The target was a bacterial four helix bundle protein.

Target sequence: MYSLKWHKNLSEEKWFNRSRGQQVLMIANELNRAKNHIVTGRTDSVNECYERAFELTDLTSSDPKWRGKLKELRRFREVLAMQYTAEKKDIRMNTLLYIHLIRLSAEASRLLFPAKTIPK

Starting minibinder sequence: MKKVIKKLKKLVDKANVNNAQEAAKAFRKTIKKSGLDPKELVRAVSEYAHKHIKDPLKLDLAKQVIQYALVPPEGDEDEGDWLLN

Co-folded model of the target and the binder:
Amino acid sequence: MYSLKWHKNLSEEKWFNRSRGQQVLMIANELNRAKNHIVTGRTDSVNECYERAFELTDLTSSDPKWRGKLKELRRFREVLAMQYTAEKKDIRMNTLLYIHLIRLSAEASRLLFPAKTIPK
Amino acid sequence: MKKVIKKLKKLVDKANVNNAQEAAKAFRKTIKKSGLDPKELVRAVSEYAHKHIKDPLKLDLAKQVIQYALVPPEGDEDEGDWLLN
């Protein structure tokens, strides 16, 4: 049907078989990679990470498991696009994107943000 | 259980910007070899990190190691040994 630039072997069938927590964590890993590349000044690598995150987010938005959170996914994508198009990548915005994404999955939140976690 | 958690704590304590992915690989291997529940181990190490790691940068790196161990950041969808099922 269509091919992804970065995830060429990833089908909707394979992606939709992942849990919401797995999907969120795989997208969040690209944001972690992007953050490290911002720190080291590797701007082309930052943009690659965001492009990978876009592909996964778009696949996730097509997954019926996310119908009840589609507004949140669309908002996440909108803010990611603002970060992607910015000439200077703001590491704080990257962190905000990461936190909001992780909180879309209760399982991921419980594993990474224990009960007394202070967000930010 | 206690010995495995001690190893995992050491891995996150030693994390830095240059070794996070390698630390995550070791973290994942340690959990896999243990045969113990990955979610319980991750939760215990996450609680440890938030309670005892005071430096915000080191705490952030510890969380990256845990996340990379749960779902590897590189490769395609066939990463194989994802800890989160």

The structures and binding effects described here all came from computation, and none was measured.

## Design 1: R43S+E47S+D60S

The R43S+E47S+D60S variant's predicted affinity for the target was maintained. Binder Ser43 removed a positive charge near target Arg110, but Ser47 only grazed target Pro114, and Ser60 offered target Lys35 a hydrogen bond where Asp60 had made a salt bridge. Gains and losses may have cancelled. The starting sequence remained the working design, the one on which further swaps were made.

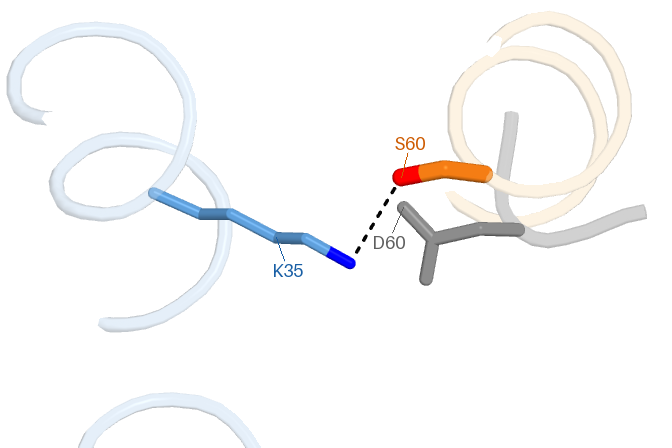
D60S beside target Lys35, with the old side chain gray, the new one orange and the target's residues blue. Only one of the repeated predictions is pictured each time, with dashes for its possible hydrogen bonds; a bond that most other predictions lack is treated as absent in the text.

## Design 2: V42K

I'd call V42K a heavy loser for predicted binding. Val42, on the binder's third helix, had rested against target Leu111. The variant could not be placed reliably, so its contacts were unknown, but pressing a charged amine against leucine would probably cost water contacts without supplying a partner. Val42 stayed.

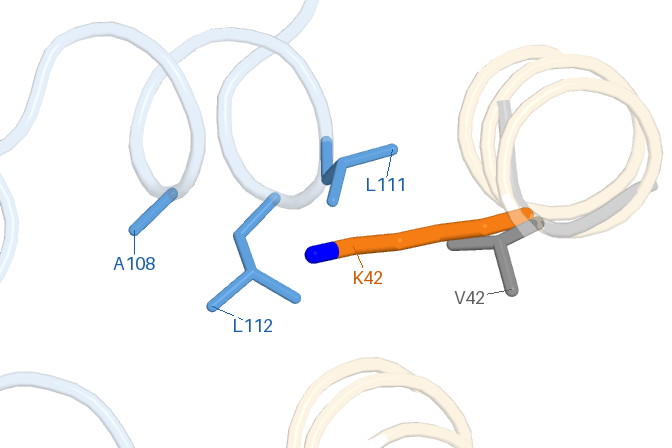
V42K laid onto the earlier design's pose, near target Ala108, Leu111 and Leu112.

## Design 3: H50T+Q64L+G75M

In terms of modelled binding, H50T+Q64L+G75M was a long step backward from the working design. Binder His50 had lain against target Pro114 and Thr117, while Gln64 had touched target Asn32 and hydrogen-bonded to Asn36. Gly75 had no regular partner. Leucine cannot replace an amide's hydrogen bonds, but with three swaps and no trustworthy pose, none could be blamed alone. All were dropped.

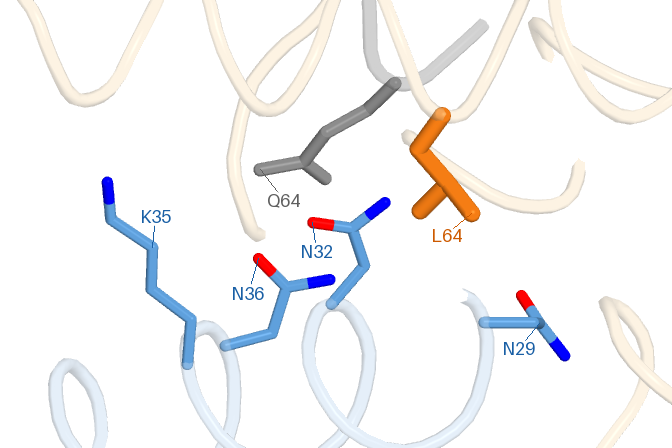
Q64L among target Asn29, Asn32, Lys35 and Asn36.

## Design 4: D76P+D78T+L84M

Adding D76P+D78T+L84M was predicted to make binding weaker. In the binder's C-terminal loop, Thr78 gave up the salt bridge to target Lys14, Met84 lost a backbone hydrogen bond to target Gln22, and position 76 remained unengaged. Binder Trp82 also came away from target Arg18 and Gln22. A new contact between binder Val17 and target Val39 apparently did not compensate, and the swaps were set aside.

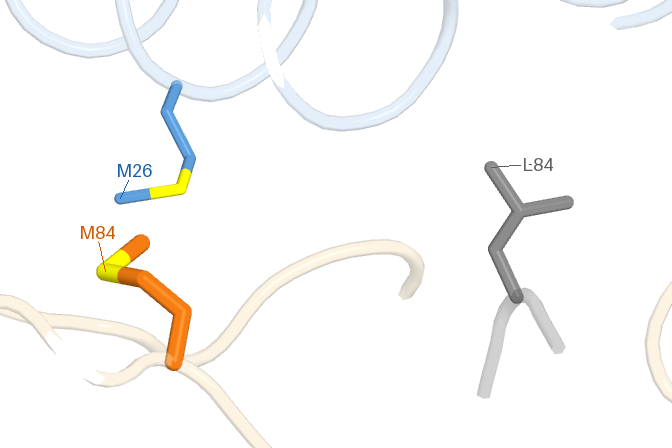
L84M near target Met26, with the old binder laid onto the new pose.

## Design 5: V71K

The computed verdict on V71K was a severely impaired binder. Val71, just beyond the binder's fourth helix, had nestled against target Leu25 and Met26. No dependable pose emerged for the lysine variant. As at position 42, a charge probably suited these hydrophobic neighbors poorly, and valine was retained.

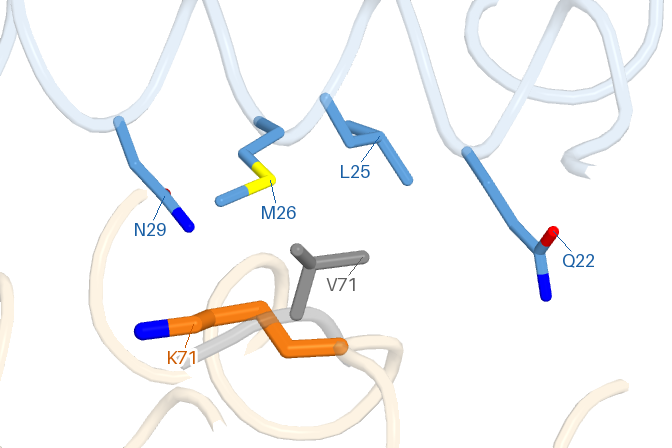
V71K laid onto the earlier design's pose, beside target Gln22, Leu25, Met26 and Asn29.

## Design 6: G75W

Applied to the working design, G75W was binding-neutral in the prediction. The loop glycine had made no lasting contact, whereas tryptophan leaned on target Arg33. Other contacts came and went: binder Glu74 reached target His7, for example, while Asp78 lost its salt bridge to target Lys14. The larger side chain seemed to redistribute contacts without net benefit and was not kept.

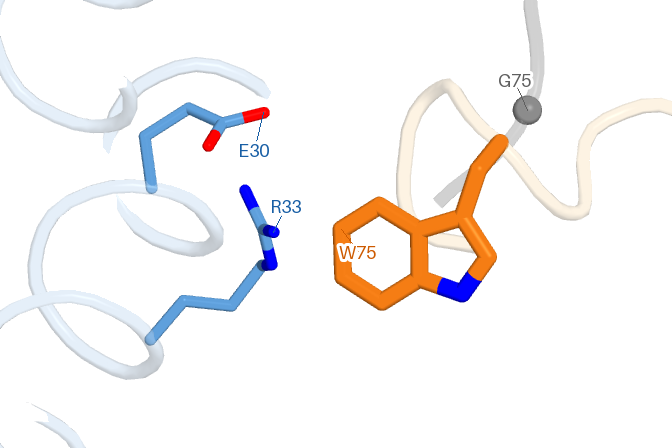
G75W next to target Glu30 and Arg33.

## Design 7: Y68D

The Y68D variant's computed affinity held about level. On the binder's fourth helix, Tyr68 had covered target Asn29 and Asn32 and hydrogen-bonded to Asn36. Aspartate bonded to Asn29 instead, and binder Leu84 lost its backbone bond to target Gln22. This asparagine-rich surface appeared to accept either a ring or a small polar group. Tyr68 remained.

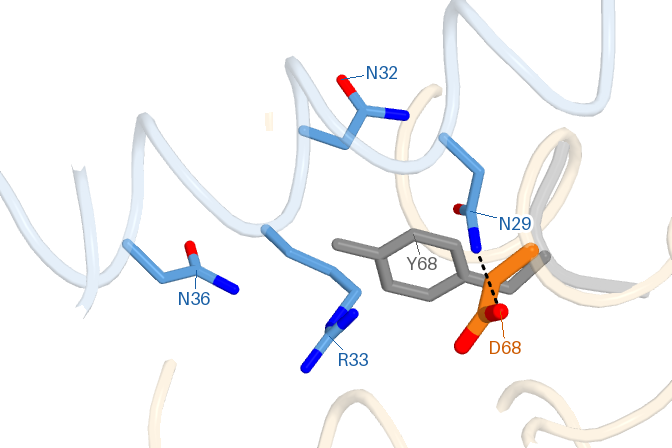
Y68D facing target Asn29, Asn32, Arg33 and Asn36.

## Design 8: W82H

I'd call W82H a loser for predicted binding. Trp82, in the binder's terminal loop, had spanned target Arg18, Gln22 and Met26. Histidine found no stable contact, the pose shifted, and other interactions fell away, including binder Asp78's salt bridge to target Lys14. The broad indole ring may have helped seat the loop in this version of the binder, and it stayed.

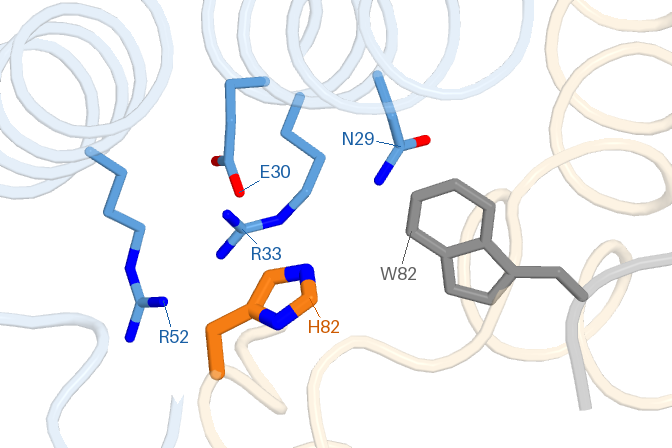
W82H with the old binder laid onto the new pose, near target Asn29, Glu30, Arg33 and Arg52.

## Design 9: L61N

In terms of predicted binding, L61N was a large improvement over the working design. Leu61, on the binder's fourth helix, had lacked a consistent partner, but asparagine hydrogen-bonded to target Lys35. Binder Gln64 gained a bond to the same lysine, while Val17 met target Asn36 and Arg43 met target Leu111. An amide oxygen can accept a hydrogen bond from lysine, which leucine's side chain cannot, and this plausibly settled the wider interface. L61N was carried forward.

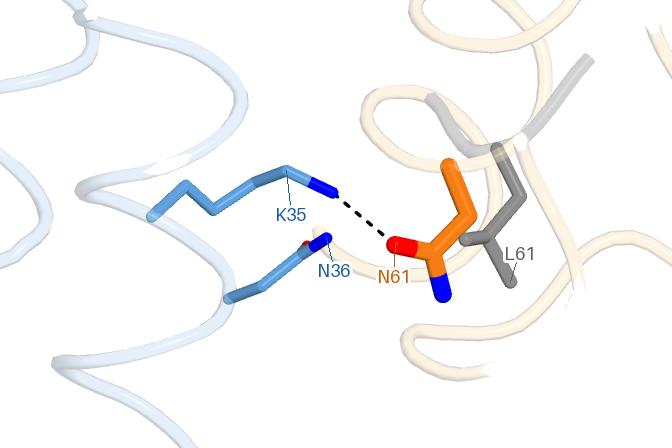
L61N beside target Lys35 and Asn36.

## Design 10: S46A

Adding S46A was expected to weaken binding. Ser46, on the binder's third helix, had hydrogen-bonded to the backbone of target Leu111 and fitted against Leu112 and Pro114. Alanine only brushed that patch, and binder Lys39 and Val42 lost their hold on Leu111, although Tyr68 and Val71 gained contacts elsewhere. The serine hydroxyl probably helped position the helix, and it was retained.

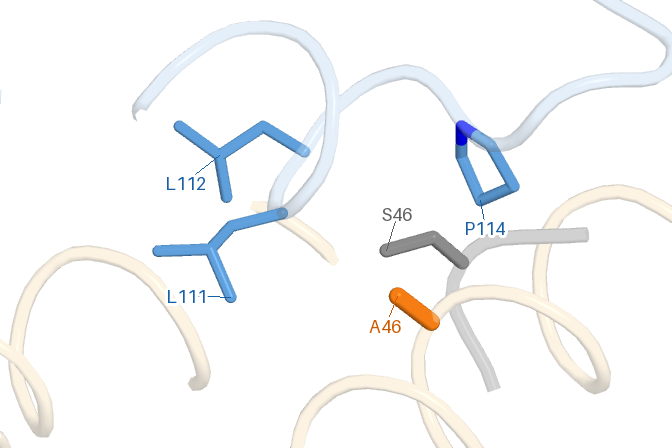
S46A against target Leu111, Leu112 and Pro114.

## Design 11: E47A

The modelled verdict on E47A was an improved binder. Glu47, on the binder's third helix, had only skimmed target Pro114, whereas alanine sat against it. A methyl group likely matched proline's nonpolar ring better than a long, charged side chain did. E47A joined L61N in the working design.

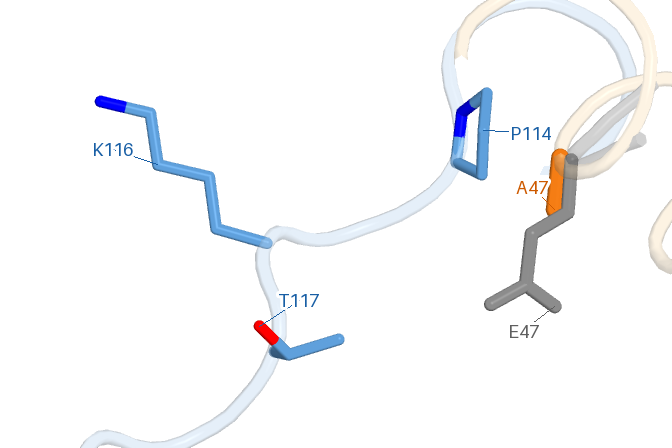
E47A near target Pro114, Lys116 and Thr117.

## Design 12: D76V

Applied to the working design, D76V disfavored predicted binding. Binder Asp76 had made only glancing contact with target Arg18, and valine made none that persisted. So small a change in contacts did not explain the decline. The loop kept its aspartate.

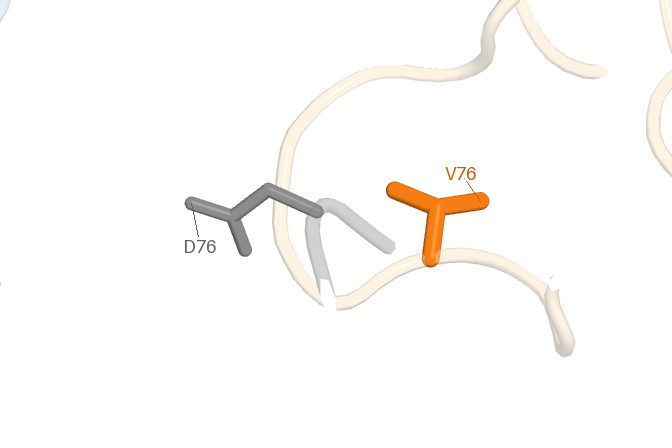
D76V with the old binder laid onto the new pose and no target residue close enough to draw.

## Design 13: D60S+K63L+Q67G

The D60S+K63L+Q67G variant's predicted affinity increased. All three swaps lay on the binder's fourth helix. Asp60 had touched target Lys35 and bonded to Thr95, while Ser60 hydrogen-bonded to Lys35. Lys63 had rested on target Phe113, while Leu63 lightly touched Tyr98, Leu112 and Phe113. Gly67 surrendered glutamine's hydrogen bonds to target Asn29 and the Leu25 backbone.

Removing a charge beside hydrophobic residues may have helped, but the thinner contacts did not account for the gain, and no swap could be credited alone. All three entered the working design.

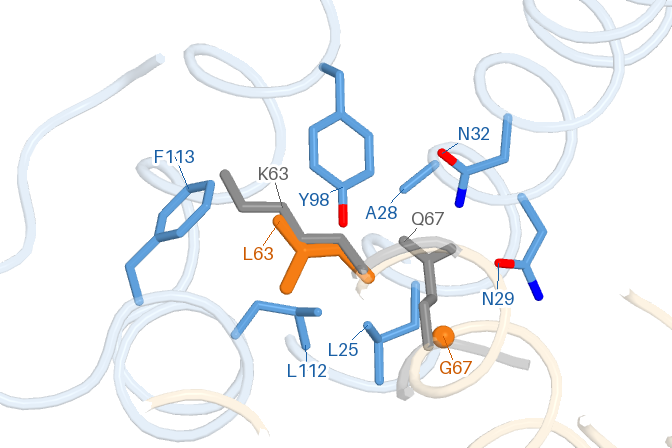
Q67G and K63L among target Leu25, Asn29, Tyr98, Leu112 and Phe113.

## Design 14: G67S+Y68D+W82S

I'd call G67S+Y68D+W82S neutral for modelled binding. Where binder Gly67 had scarcely reached the target, serine hydrogen-bonded to target Asn32 and Tyr98 and touched Leu112. Asp68 replaced tyrosine's packing on target Asn29 with bonds to Asn29 and Asn32. Ser82 lost nearly all of tryptophan's contacts. Gains along the helix may have offset that loss in the loop, and the working design was unchanged.

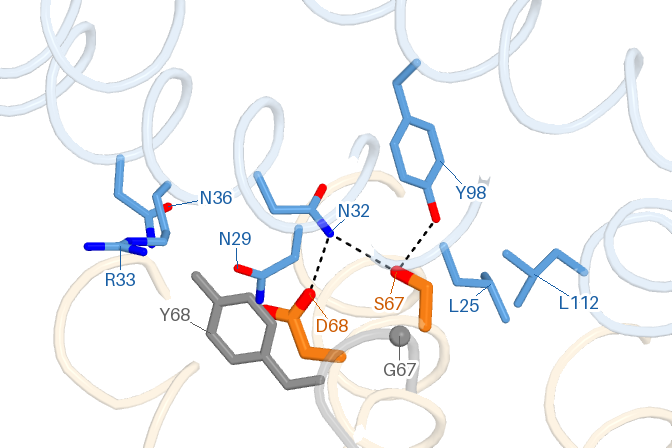
G67S and Y68D near target Asn29, Asn32, Tyr98 and Leu112.

## Design 15: D78Q

In terms of computed binding, D78Q was neither a gain nor a loss. Binder Asp78 had lain against target Lys14, by now without a salt bridge, and glutamine merely grazed target Arg18. The negative charge seemed dispensable at this loop position, but the swap was not adopted.

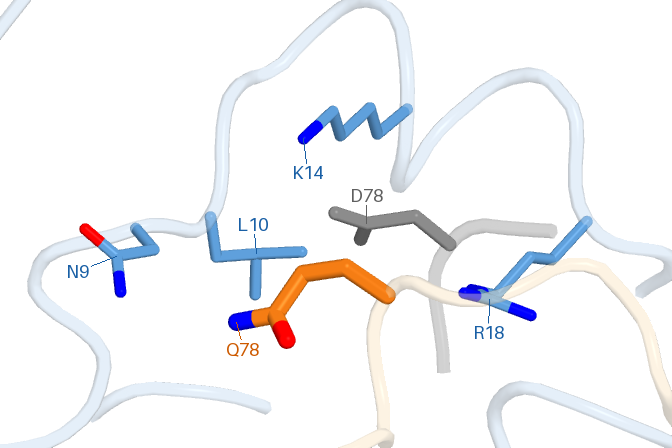
D78Q with target Asn9, Leu10, Lys14 and Arg18.

## Design 16: Y68Q

Adding Y68Q was predicted to leave binding much the same. Glutamine preserved tyrosine's contact with target Asn29 and added a backbone hydrogen bond to it. Binder Gln64 regained its bond to target Asn36, while Leu70 parted from target Leu111. Position 68 again looked tolerant, and tyrosine stayed.

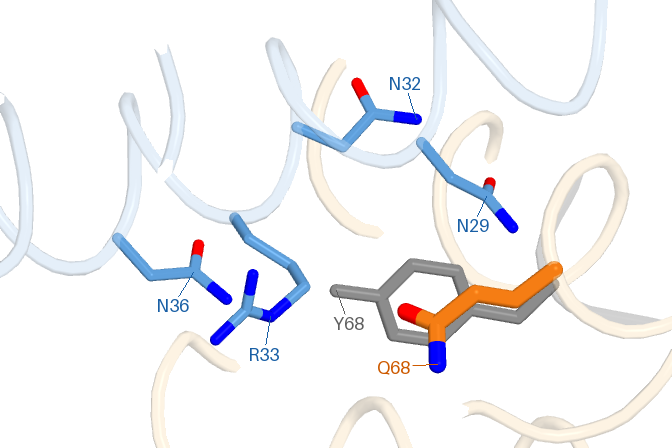
Y68Q facing target Asn29, Asn32, Arg33 and Asn36.

## Design 17: L63D

The predicted verdict on L63D was a greatly impaired binder. Binder Leu63 had sat loosely beside target Tyr98, Leu112 and Phe113. Aspartate pressed against Tyr98, and binder Leu57 lost contact with target Val39. A short carboxylate was probably costly in this largely nonpolar spot, whereas the earlier lysine could have offered its hydrocarbon stem and held its charge farther away. Leu63 was kept.

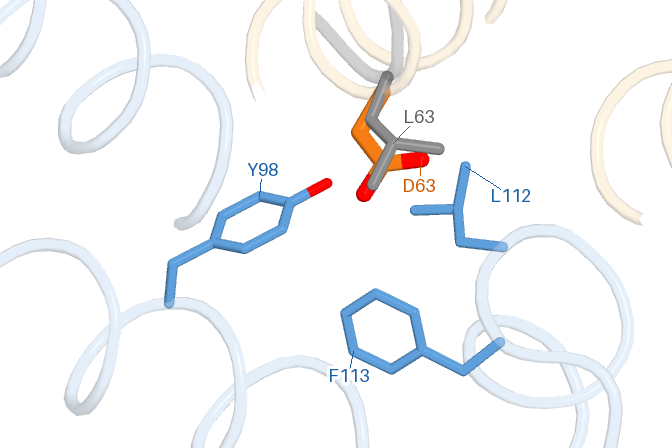
L63D beside target Tyr98, Leu112 and Phe113.

## What the target favored

The best of the series was design 13, which carried E47A+D60S+L61N+K63L+Q67G. It ranked far above the start in predicted binding, and its interface was modelled with confidence.

Final sequence: MKKVIKKLKKLVDKANVNNAQEAAKAFRKTIKKSGLDPKELVRAVSAYAHKHIKDPLKLSNALQVIGYALVPPEGDEDEGDWLLN

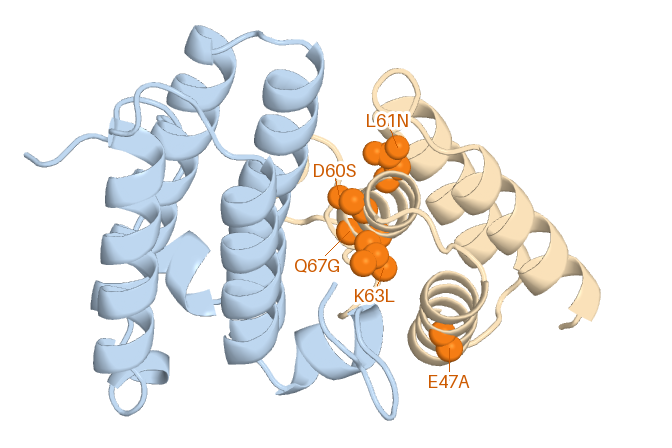
The whole final complex, with the target pale blue, the binder pale orange and side chains that differ from the start as orange spheres.

The predictions favored nonpolar side chains against the target's hydrophobic patches: binder Val42 on target Leu111, Val71 on target Leu25 and Met26, and a small alanine at 47 near target Pro114. Binder Ile66 and Leu70 also met target leucines, though neither was varied. In the terminal loop, Trp82 covered target Arg18, Gln22 and Met26, and its removal was tolerated only alongside other swaps.

They also favored neutral hydrogen-bonding groups at particular sites: binder Ser46 for the backbone of target Leu111, and Asn61, accompanied by Ser60 and Gln64, for target Lys35. Binder positions 68, 75 and 78 allowed more freedom. The changes to avoid, according to the predictions, were lysine at 42 or 71, aspartate at 63, loss of the hydroxyl at 46, histidine at 82 and, for unclear reasons, valine at 76.